How does a small protein hold on to a surface where acidic side chains lie among exposed hydrophobic ones? Covering the greasy parts is favorable, but any carboxylate stripped of water along the way needs a new partner. That was the problem posed by this site on phosphoheptose isomerase from a Phycisphaerae bacterium. All the structures and outcomes here were predicted by a model, and none was measured in an experiment.

The target sequence: MYTTGIDMKSHIESRINQANEVVQGLQSHADDITEISLAIIHCFEQGGTLFVAGNGGSAAQANHLCEELTGRYRETRPALPAHCLCSDAVAMTCIANDFGWEQVFRRQLEAFATYIIDEHEEQSCNDLLLVLTTSGNSENINEALDFANDLGMMTLGLLGRDGGESKSKCTLNVTLDANDSAAIQDGHHVIIHAICEAIEQWVLESIEND

The starting design, a helical minibinder of 77 residues: MDYAEARRALRERGNARILYALFRFPGAVAGSPDDIPLEDLERVAAMTVDERVELYRRNRPRILAFHAERRRRVRRR

Structure prediction before any mutation:
């Protein structure tokens, strides 16, 4: 017969308002975003690679951050070594099938990360792992974080809700206190661009002063 | 205490702020991979982010040289 329900436009307006609220809150994270950006800059200046991982929408954001660095954000500048652990579907299906879904990022880190063992048998790594997770409780993310920590690789997190298990496994993090994955991802995308802004400005200043 | 010994000691103590400072700014406080003053690393870890950005900017040549020297010593073995 007839259906009555909530106005479609009202749902859209509500969704836009959620994004506005998360974005308004990002200024309180500016110090942490700055620190994360400096960590990534240092990684590149040491000749390290930034590895980025996430699931679903956060995997798309991991790939987007990497593309802004290896490709272009605003200005033409040297390519930067960012590698998305979500982009090789063949590797991911092989690892998931043979070793388990929780291993899909960790095993790629094992293959691609470079580390040294010093004269004291201590492992260290100039590479960096950044994860994006709205819950902080994805097994494949937390396995990658644990492995990175065992290698002496610094870990960064763009997290949501209470940060979950991931929060304590990150050296630095930004945890957006919201309960909606889409809204958290809106905030994460703004942070991605803020990181790109800081890195690009640093690189351009370095070239100008050379 | 050398850089590798300092990292190991700090990892065993679980002080993530100090480990972060060691990773980011060893050349800013050490001057040499063979002489890492733990108290200076603790001071860097307690700084504000703006202070650490400026410390990195001011000491960038020394920080990069520190890491390059460390990598050369490992490769020689």

Each design was made from the best design so far, initially the starting one, and compared with it. All substitutions were in the binder.

Changing arginine 60 to glutamate and arginine 70 to proline gave a design predicted to bind far more weakly. Both sat in the binder's fourth helix, where Arg60 had formed a salt bridge with target Glu45 and Arg70 a hydrogen bond with target Ser124. The variant could not be placed reliably on the target. Glutamate probably repelled Glu45, and proline, lacking a backbone NH, may have broken the helix. Either could have been enough.

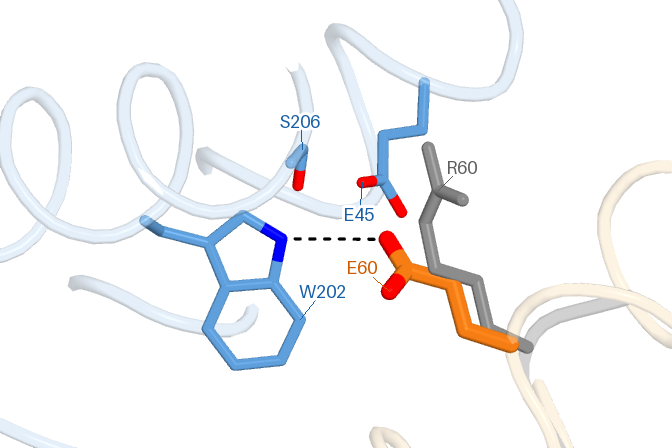
Arginine 60 to glutamate near target Glu45, Trp202 and Ser206, with the old side chain gray, the new one orange and target residues blue. Only one of the repeated predictions is pictured each time, with dashes for its possible hydrogen bonds; a bond that most other predictions lack is treated as absent in the text.

Tyrosine 56 to lysine, on its own, was predicted to bind much more weakly. From the fourth helix, Tyr56 had rested against target Leu38, His42 and Trp202 while hydrogen bonding to His42 and Glu45. No dependable complex emerged with lysine. A positive charge might seem suited to an acidic site, but a flexible chain presumably could not replace a flat ring with a well-placed hydroxyl.

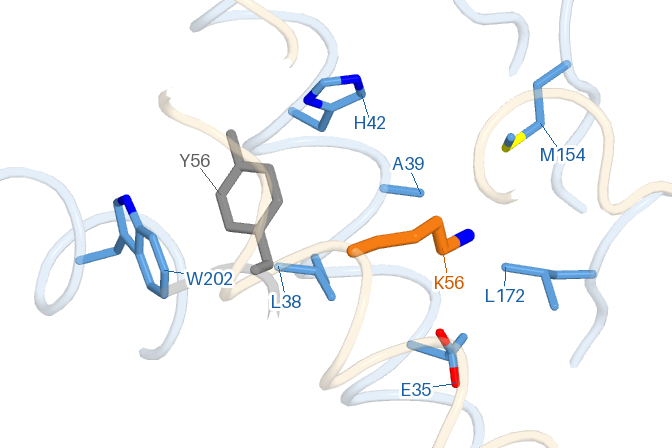
Tyrosine 56 to lysine, overlaid on the earlier pose, with target Leu38, His42 and Trp202.

A design combining tyrosine 56 to arginine, arginine 70 to glycine and valine 74 to isoleucine was predicted to bind far more weakly. It gave up the tyrosine ring and the side chain that reached target Ser124, and enlarged a loop residue lying against target Ile116 and Asp118. Glycine also tends to loosen helices. The binding geometry was uncertain, and these effects could not be separated.

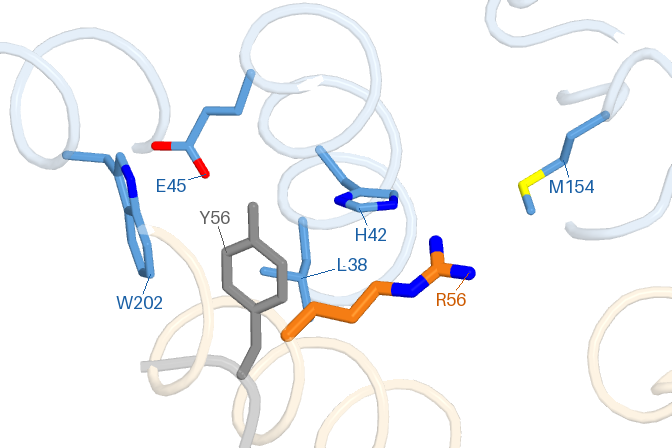
Tyrosine 56 to arginine, overlaid on the earlier pose, with target His42, Glu45 and Trp202.

With valine 49 to tyrosine and arginine 71 to serine, the binder was predicted to bind much more weakly, and its position on the target became unclear. Val49, in the fourth helix, had fitted against target Asp31, Thr34 and Glu35, whereas Arg71 only grazed target Asn126. Crowding by the large ring seemed the likelier cause, though neither substitution was tested alone.

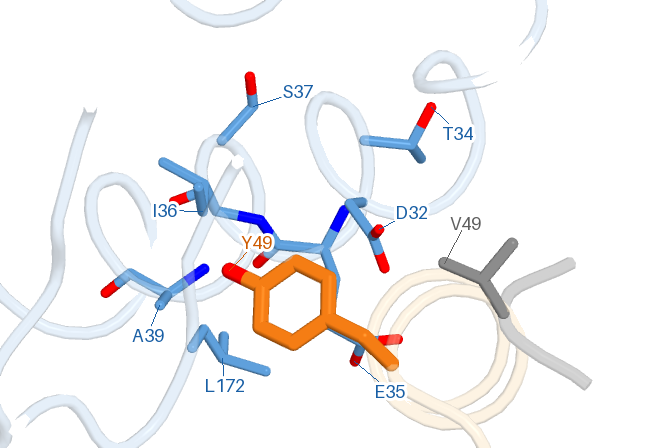
Valine 49 to tyrosine, overlaid on the earlier pose, with target Thr34 and Glu35.

Arginine 57 to valine, paired with leucine 64 to arginine, was predicted to bind more weakly. Arg57, in the fourth helix, had lain against target Trp202 and formed a salt bridge with target Glu205, but valine kept no lasting contact. Leu64 had packed against target Glu45, which the new arginine merely brushed despite its opposite charge. Binder Arg60 gained a hydrogen bond to target Ser206, apparently too little to compensate.

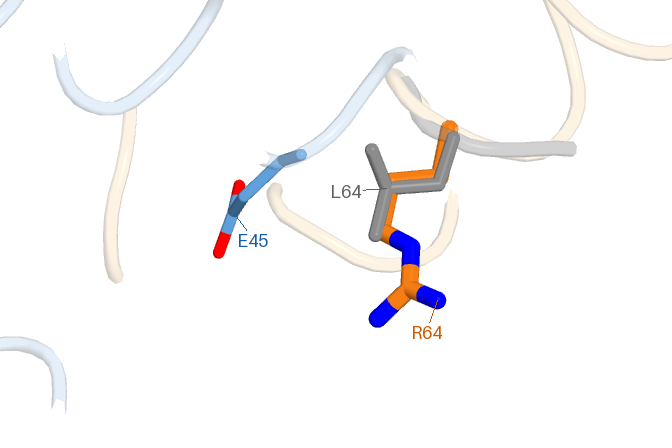
Leucine 64 to arginine beside target Glu45.

Arginine 8 to leucine, arginine 11 to threonine and arginine 60 to tyrosine together produced a design predicted to bind far more weakly. Arg8 and Arg11, in the first helix, had paired with target Glu122, and Arg60 with target Glu45. No trustworthy arrangement was found, plausibly because neutral replacements removed charge pairing at separate parts of the interface at once.

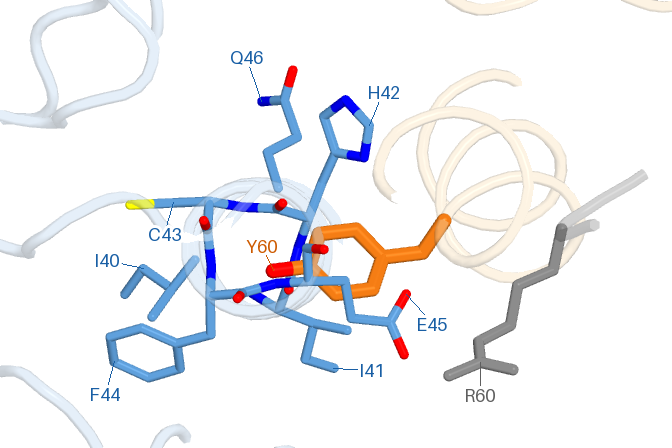
Arginine 60 to tyrosine, overlaid on the earlier pose, with target His42, Glu45 and Gln46.

The next design carried phenylalanine 23 to arginine, arginine 52 to proline and arginine 70 to leucine, and was predicted to bind much more weakly. Phe23, in the second helix, had covered target Gly152 and Met154, while Arg52 paired with target Glu35 and Arg70 bonded to target Ser124. Proline within the fourth helix was an obvious suspect, but there was no reliable structure, and any of the substitutions could have contributed.

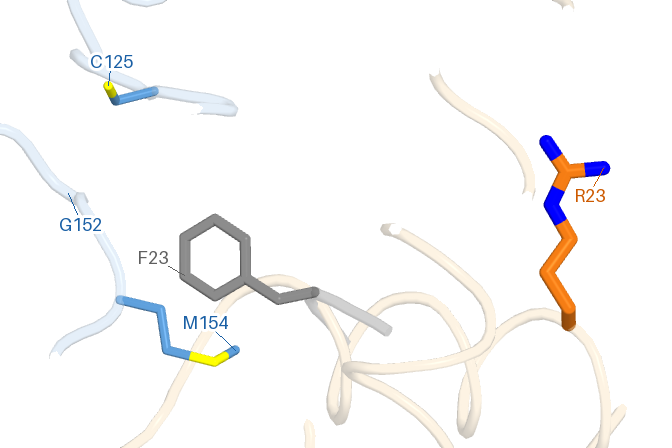
Phenylalanine 23 to arginine, overlaid on the earlier pose, with target Cys125, Gly152 and Met154.

When arginine 24 to phenylalanine accompanied valine 49 to tyrosine, the design was predicted to bind far more weakly. Arg24, in the second helix, had lain across target Ala39, His42 and Met154. Where phenylalanine would sit was unresolved, as was the whole complex. Tyr49 had now appeared in two poor designs, which strengthened the suspicion of crowding without proving it.

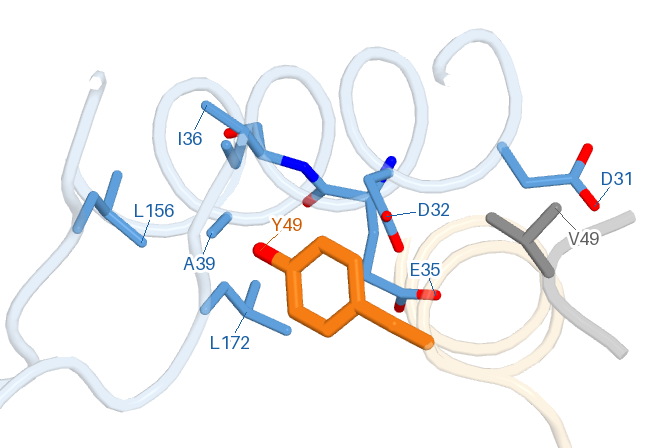
Valine 49 to tyrosine, overlaid on the earlier pose, with target Asp31, Glu35 and Leu172.

Changing phenylalanine 25 to glutamate left a binder predicted to bind much more weakly, with no well-defined placement. This second-helix ring had packed against target Leu38. A carboxylate is costly to remove from water and gains little from a leucine, which probably explained the loss.

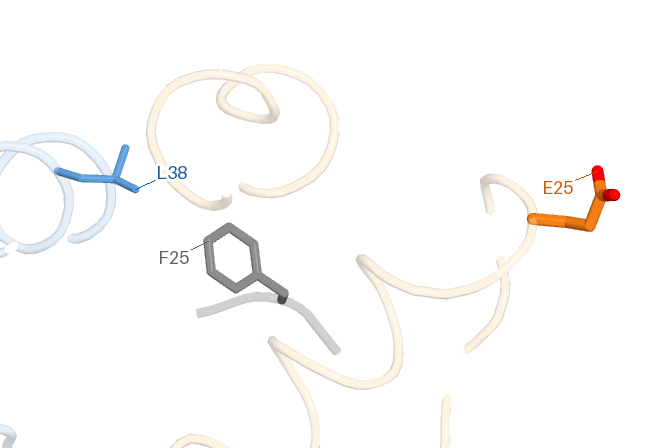
Phenylalanine 25 to glutamate, overlaid on the earlier pose, with target Leu38.

A design with phenylalanine 23 to tyrosine, valine 49 to lysine and isoleucine 63 to valine was predicted to bind far more weakly. It added a hydroxyl to the ring covering target Gly152 and Met154, and trimmed a fourth-helix residue that only skimmed target His42. Lysine offered a charge complementary to target Asp31 and Glu35, but may have been too long for the space valine had filled. With the complex poorly defined, no single substitution could be blamed.

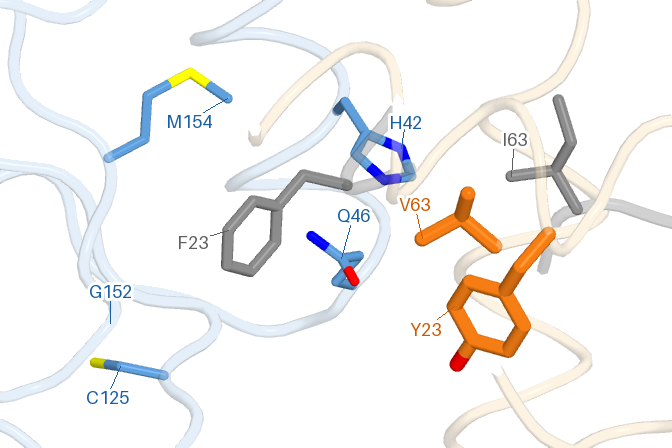
Phenylalanine 23 to tyrosine and isoleucine 63 to valine, overlaid on the earlier pose, with target His42, Gln46, Gly152 and Met154.

Valine 53 to glutamate was predicted to bind far more weakly. Val53, in the fourth helix, had made only glancing contact with target Thr34, Leu38 and Trp202, yet the variant yielded no convincing complex. The likely lesson was that a lightly engaged residue can still face surroundings too hydrophobic for a charge.

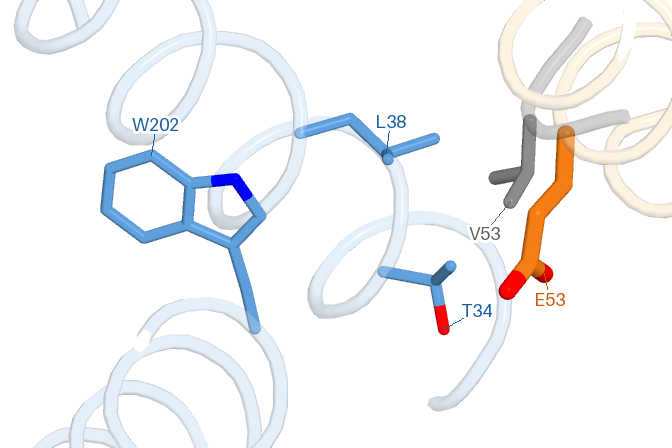
Valine 53 to glutamate with target Thr34, Leu38 and Trp202.

For arginine 57 to isoleucine, the design was predicted to bind much more weakly and could not be positioned with confidence. Like valine, isoleucine is short, branched and uncharged, so it presumably could neither stretch along target Trp202 nor pair with target Glu205. The contacts did not explain why it fared worse than the earlier design containing Val57.

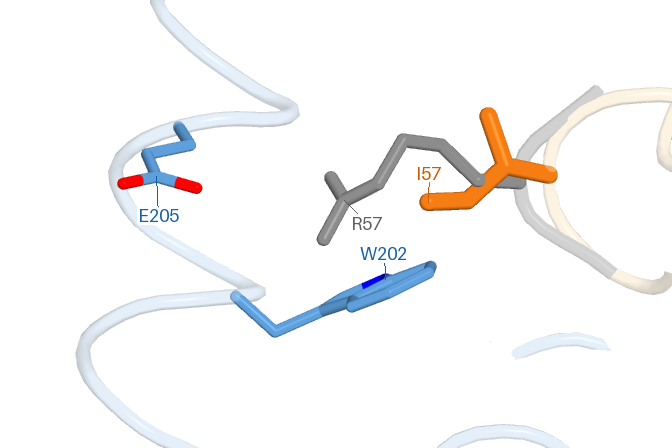
Arginine 57 to isoleucine with target Trp202 and Glu205.

Taking arginine 60 to proline gave a binder predicted to bind far more weakly, with its orientation left in doubt. Proline removed the salt bridge to target Glu45 and probably distorted the fourth helix. Loss of that salt bridge was common to the glutamate, tyrosine and proline variants here, although each had other possible faults.

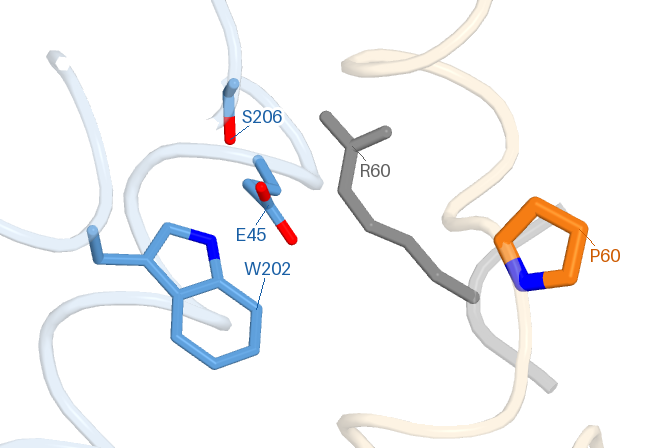
Arginine 60 to proline, overlaid on the earlier pose, with target Glu45, Trp202 and Ser206.

With arginine 24 to tyrosine, the design was predicted to bind about as tightly as before. Tyrosine covered target Ala39, His42 and Met154 just as arginine had, suggesting that this position supplied packing surface and did not need a charge. The substitution was not kept, so the starting design remained the best design so far.

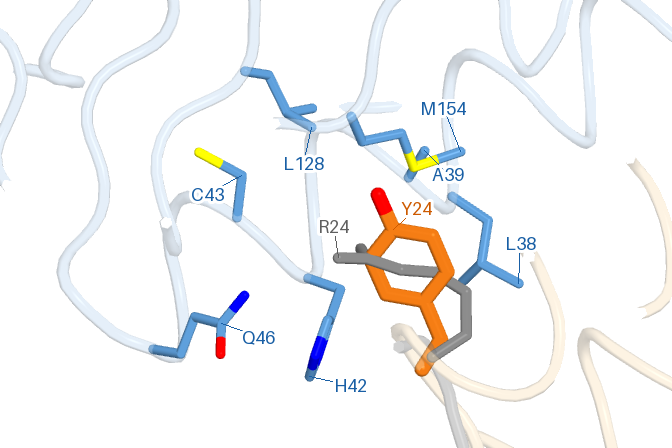
Arginine 24 to tyrosine with target Ala39, His42 and Met154.

Aspartate 2 to threonine was predicted to bind more tightly. Asp2, in the binder's opening loop, had hydrogen bonded to target His120, whereas threonine made no persistent contact. Elsewhere, binder Ala4, Arg11 and Phe23 gained packing against target Glu122, Asn149 and Thr171 respectively, while Arg8 lost its salt bridge to target Glu122 and His67 its hydrogen bond to target Gln46. These exchanges did not clearly explain the gain, though removing a negative charge near an acidic stretch may have helped. This became the best design so far.

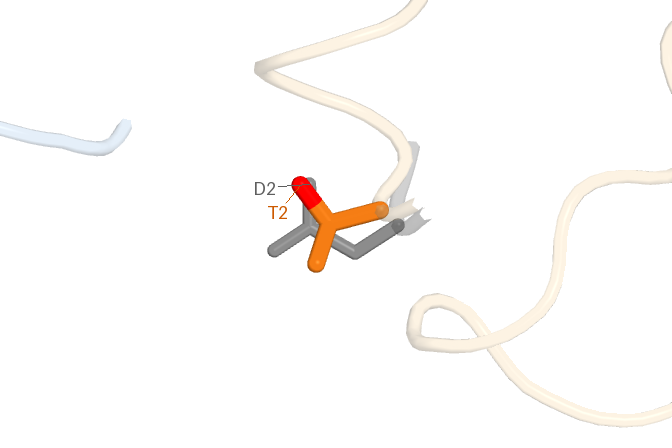
Aspartate 2 to threonine, with the old binder overlaid on the new pose and no target residue near enough to draw.

On that background, alanine 4 to leucine, phenylalanine 23 to histidine and arginine 24 to methionine gave a design predicted to bind far more tightly. Leu4, in the first helix, lost alanine's contact with target Glu122. His23 covered less than phenylalanine had, but stayed against target Met154 and made a backbone hydrogen bond to target His42. Met24 gave up arginine's hydrogen bond to that histidine while still packing against target Leu38, Ala39, His42 and Met154, a largely nonpolar patch that plausibly suited it.

Binder Arg8 and Arg11 also formed salt bridges with target Glu122 again, while Arg11, Ile63 and Leu64 lost packing against target Asn149, His42 and Gln46 respectively. No single substitution could be credited, and all three were carried forward.

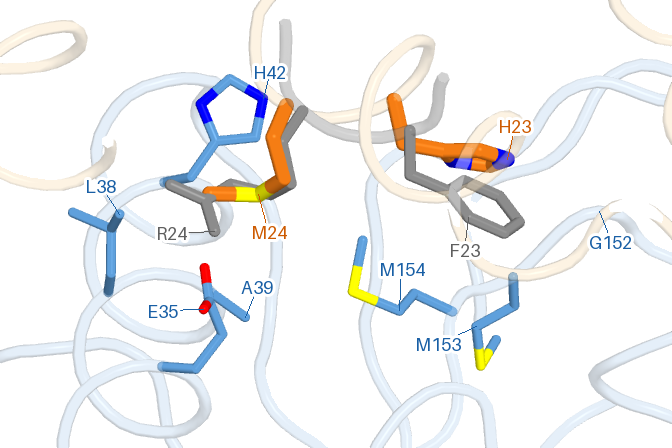
Arginine 24 to methionine and phenylalanine 23 to histidine with target Leu38, Ala39, His42 and Met154.

Returning leucine 4 to alanine and changing valine 74 to alanine produced a design predicted to bind more tightly. Ala4 settled against target Asp118 and His120, where leucine had found no stable partner, and Ala74 kept valine's contact with target Ile116. Neighboring binder Arg75 gained packing and a backbone-to-backbone hydrogen bond with target Ile117, plus a salt bridge with target Glu121, although the intermittent hydrogen bond from binder His67 to target Gln46 was lost. Smaller side chains may have let the binder's ends approach this strand region. Both substitutions were kept.

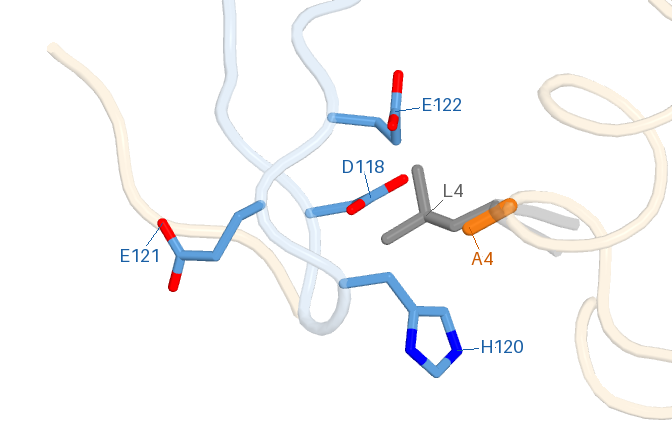
Leucine 4 to alanine with target Asp118, His120, Glu121 and Glu122.

After tyrosine 56 to valine, that design was predicted to bind much more weakly. Valine still touched target Leu38 and Trp202, but lost the packing against target His42 and the hydrogen bonds to His42 and Glu45. Hydrophobic contact alone thus seemed insufficient, as positive charge had with lysine, and tyrosine was retained.

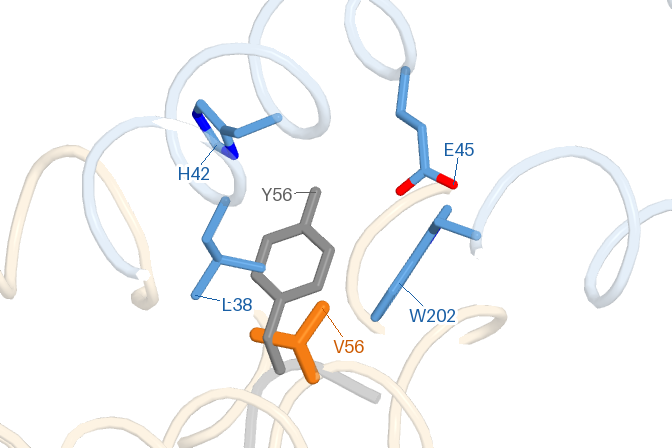
Tyrosine 56 to valine with target Leu38, His42, Glu45 and Trp202.

The best design overall differed from the start by aspartate 2 to threonine, phenylalanine 23 to histidine, arginine 24 to methionine and valine 74 to alanine. It was predicted to bind far more tightly than the starting design, with a confidently modelled interface.

Its sequence: MTYAEARRALRERGNARILYALHMFPGAVAGSPDDIPLEDLERVAAMTVDERVELYRRNRPRILAFHAERRRRARRR

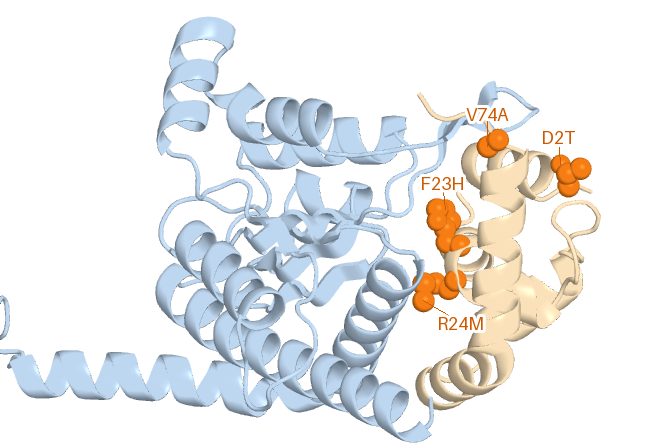
The whole final complex, with the target pale blue, the binder pale orange and side chains that differ from the start as orange spheres.

The predictions favored a hydrophobic center over target Leu38, His42, Met154 and Trp202. On the binder, this meant tyrosine at 56 for both packing and hydrogen bonding, phenylalanine at 25, and compact valines at 49 and 53. Position 24 accepted different side chains with enough packing surface, and the best design paired Met24 with His23.

Around that center, they favored binder arginines matched to target glutamates: Arg57 with Glu205, Arg60 with Glu45 and, on less direct evidence, Arg52 with Glu35 and Arg8 and Arg11 with Glu122. Near the binder's ends, they preferred neutral threonine at 2 and, taken together, small residues at 4 and 74. They argued against carboxylates facing the hydrophobic patch, prolines in the fourth helix, probably bulk at 49, and every replacement tried for Tyr56.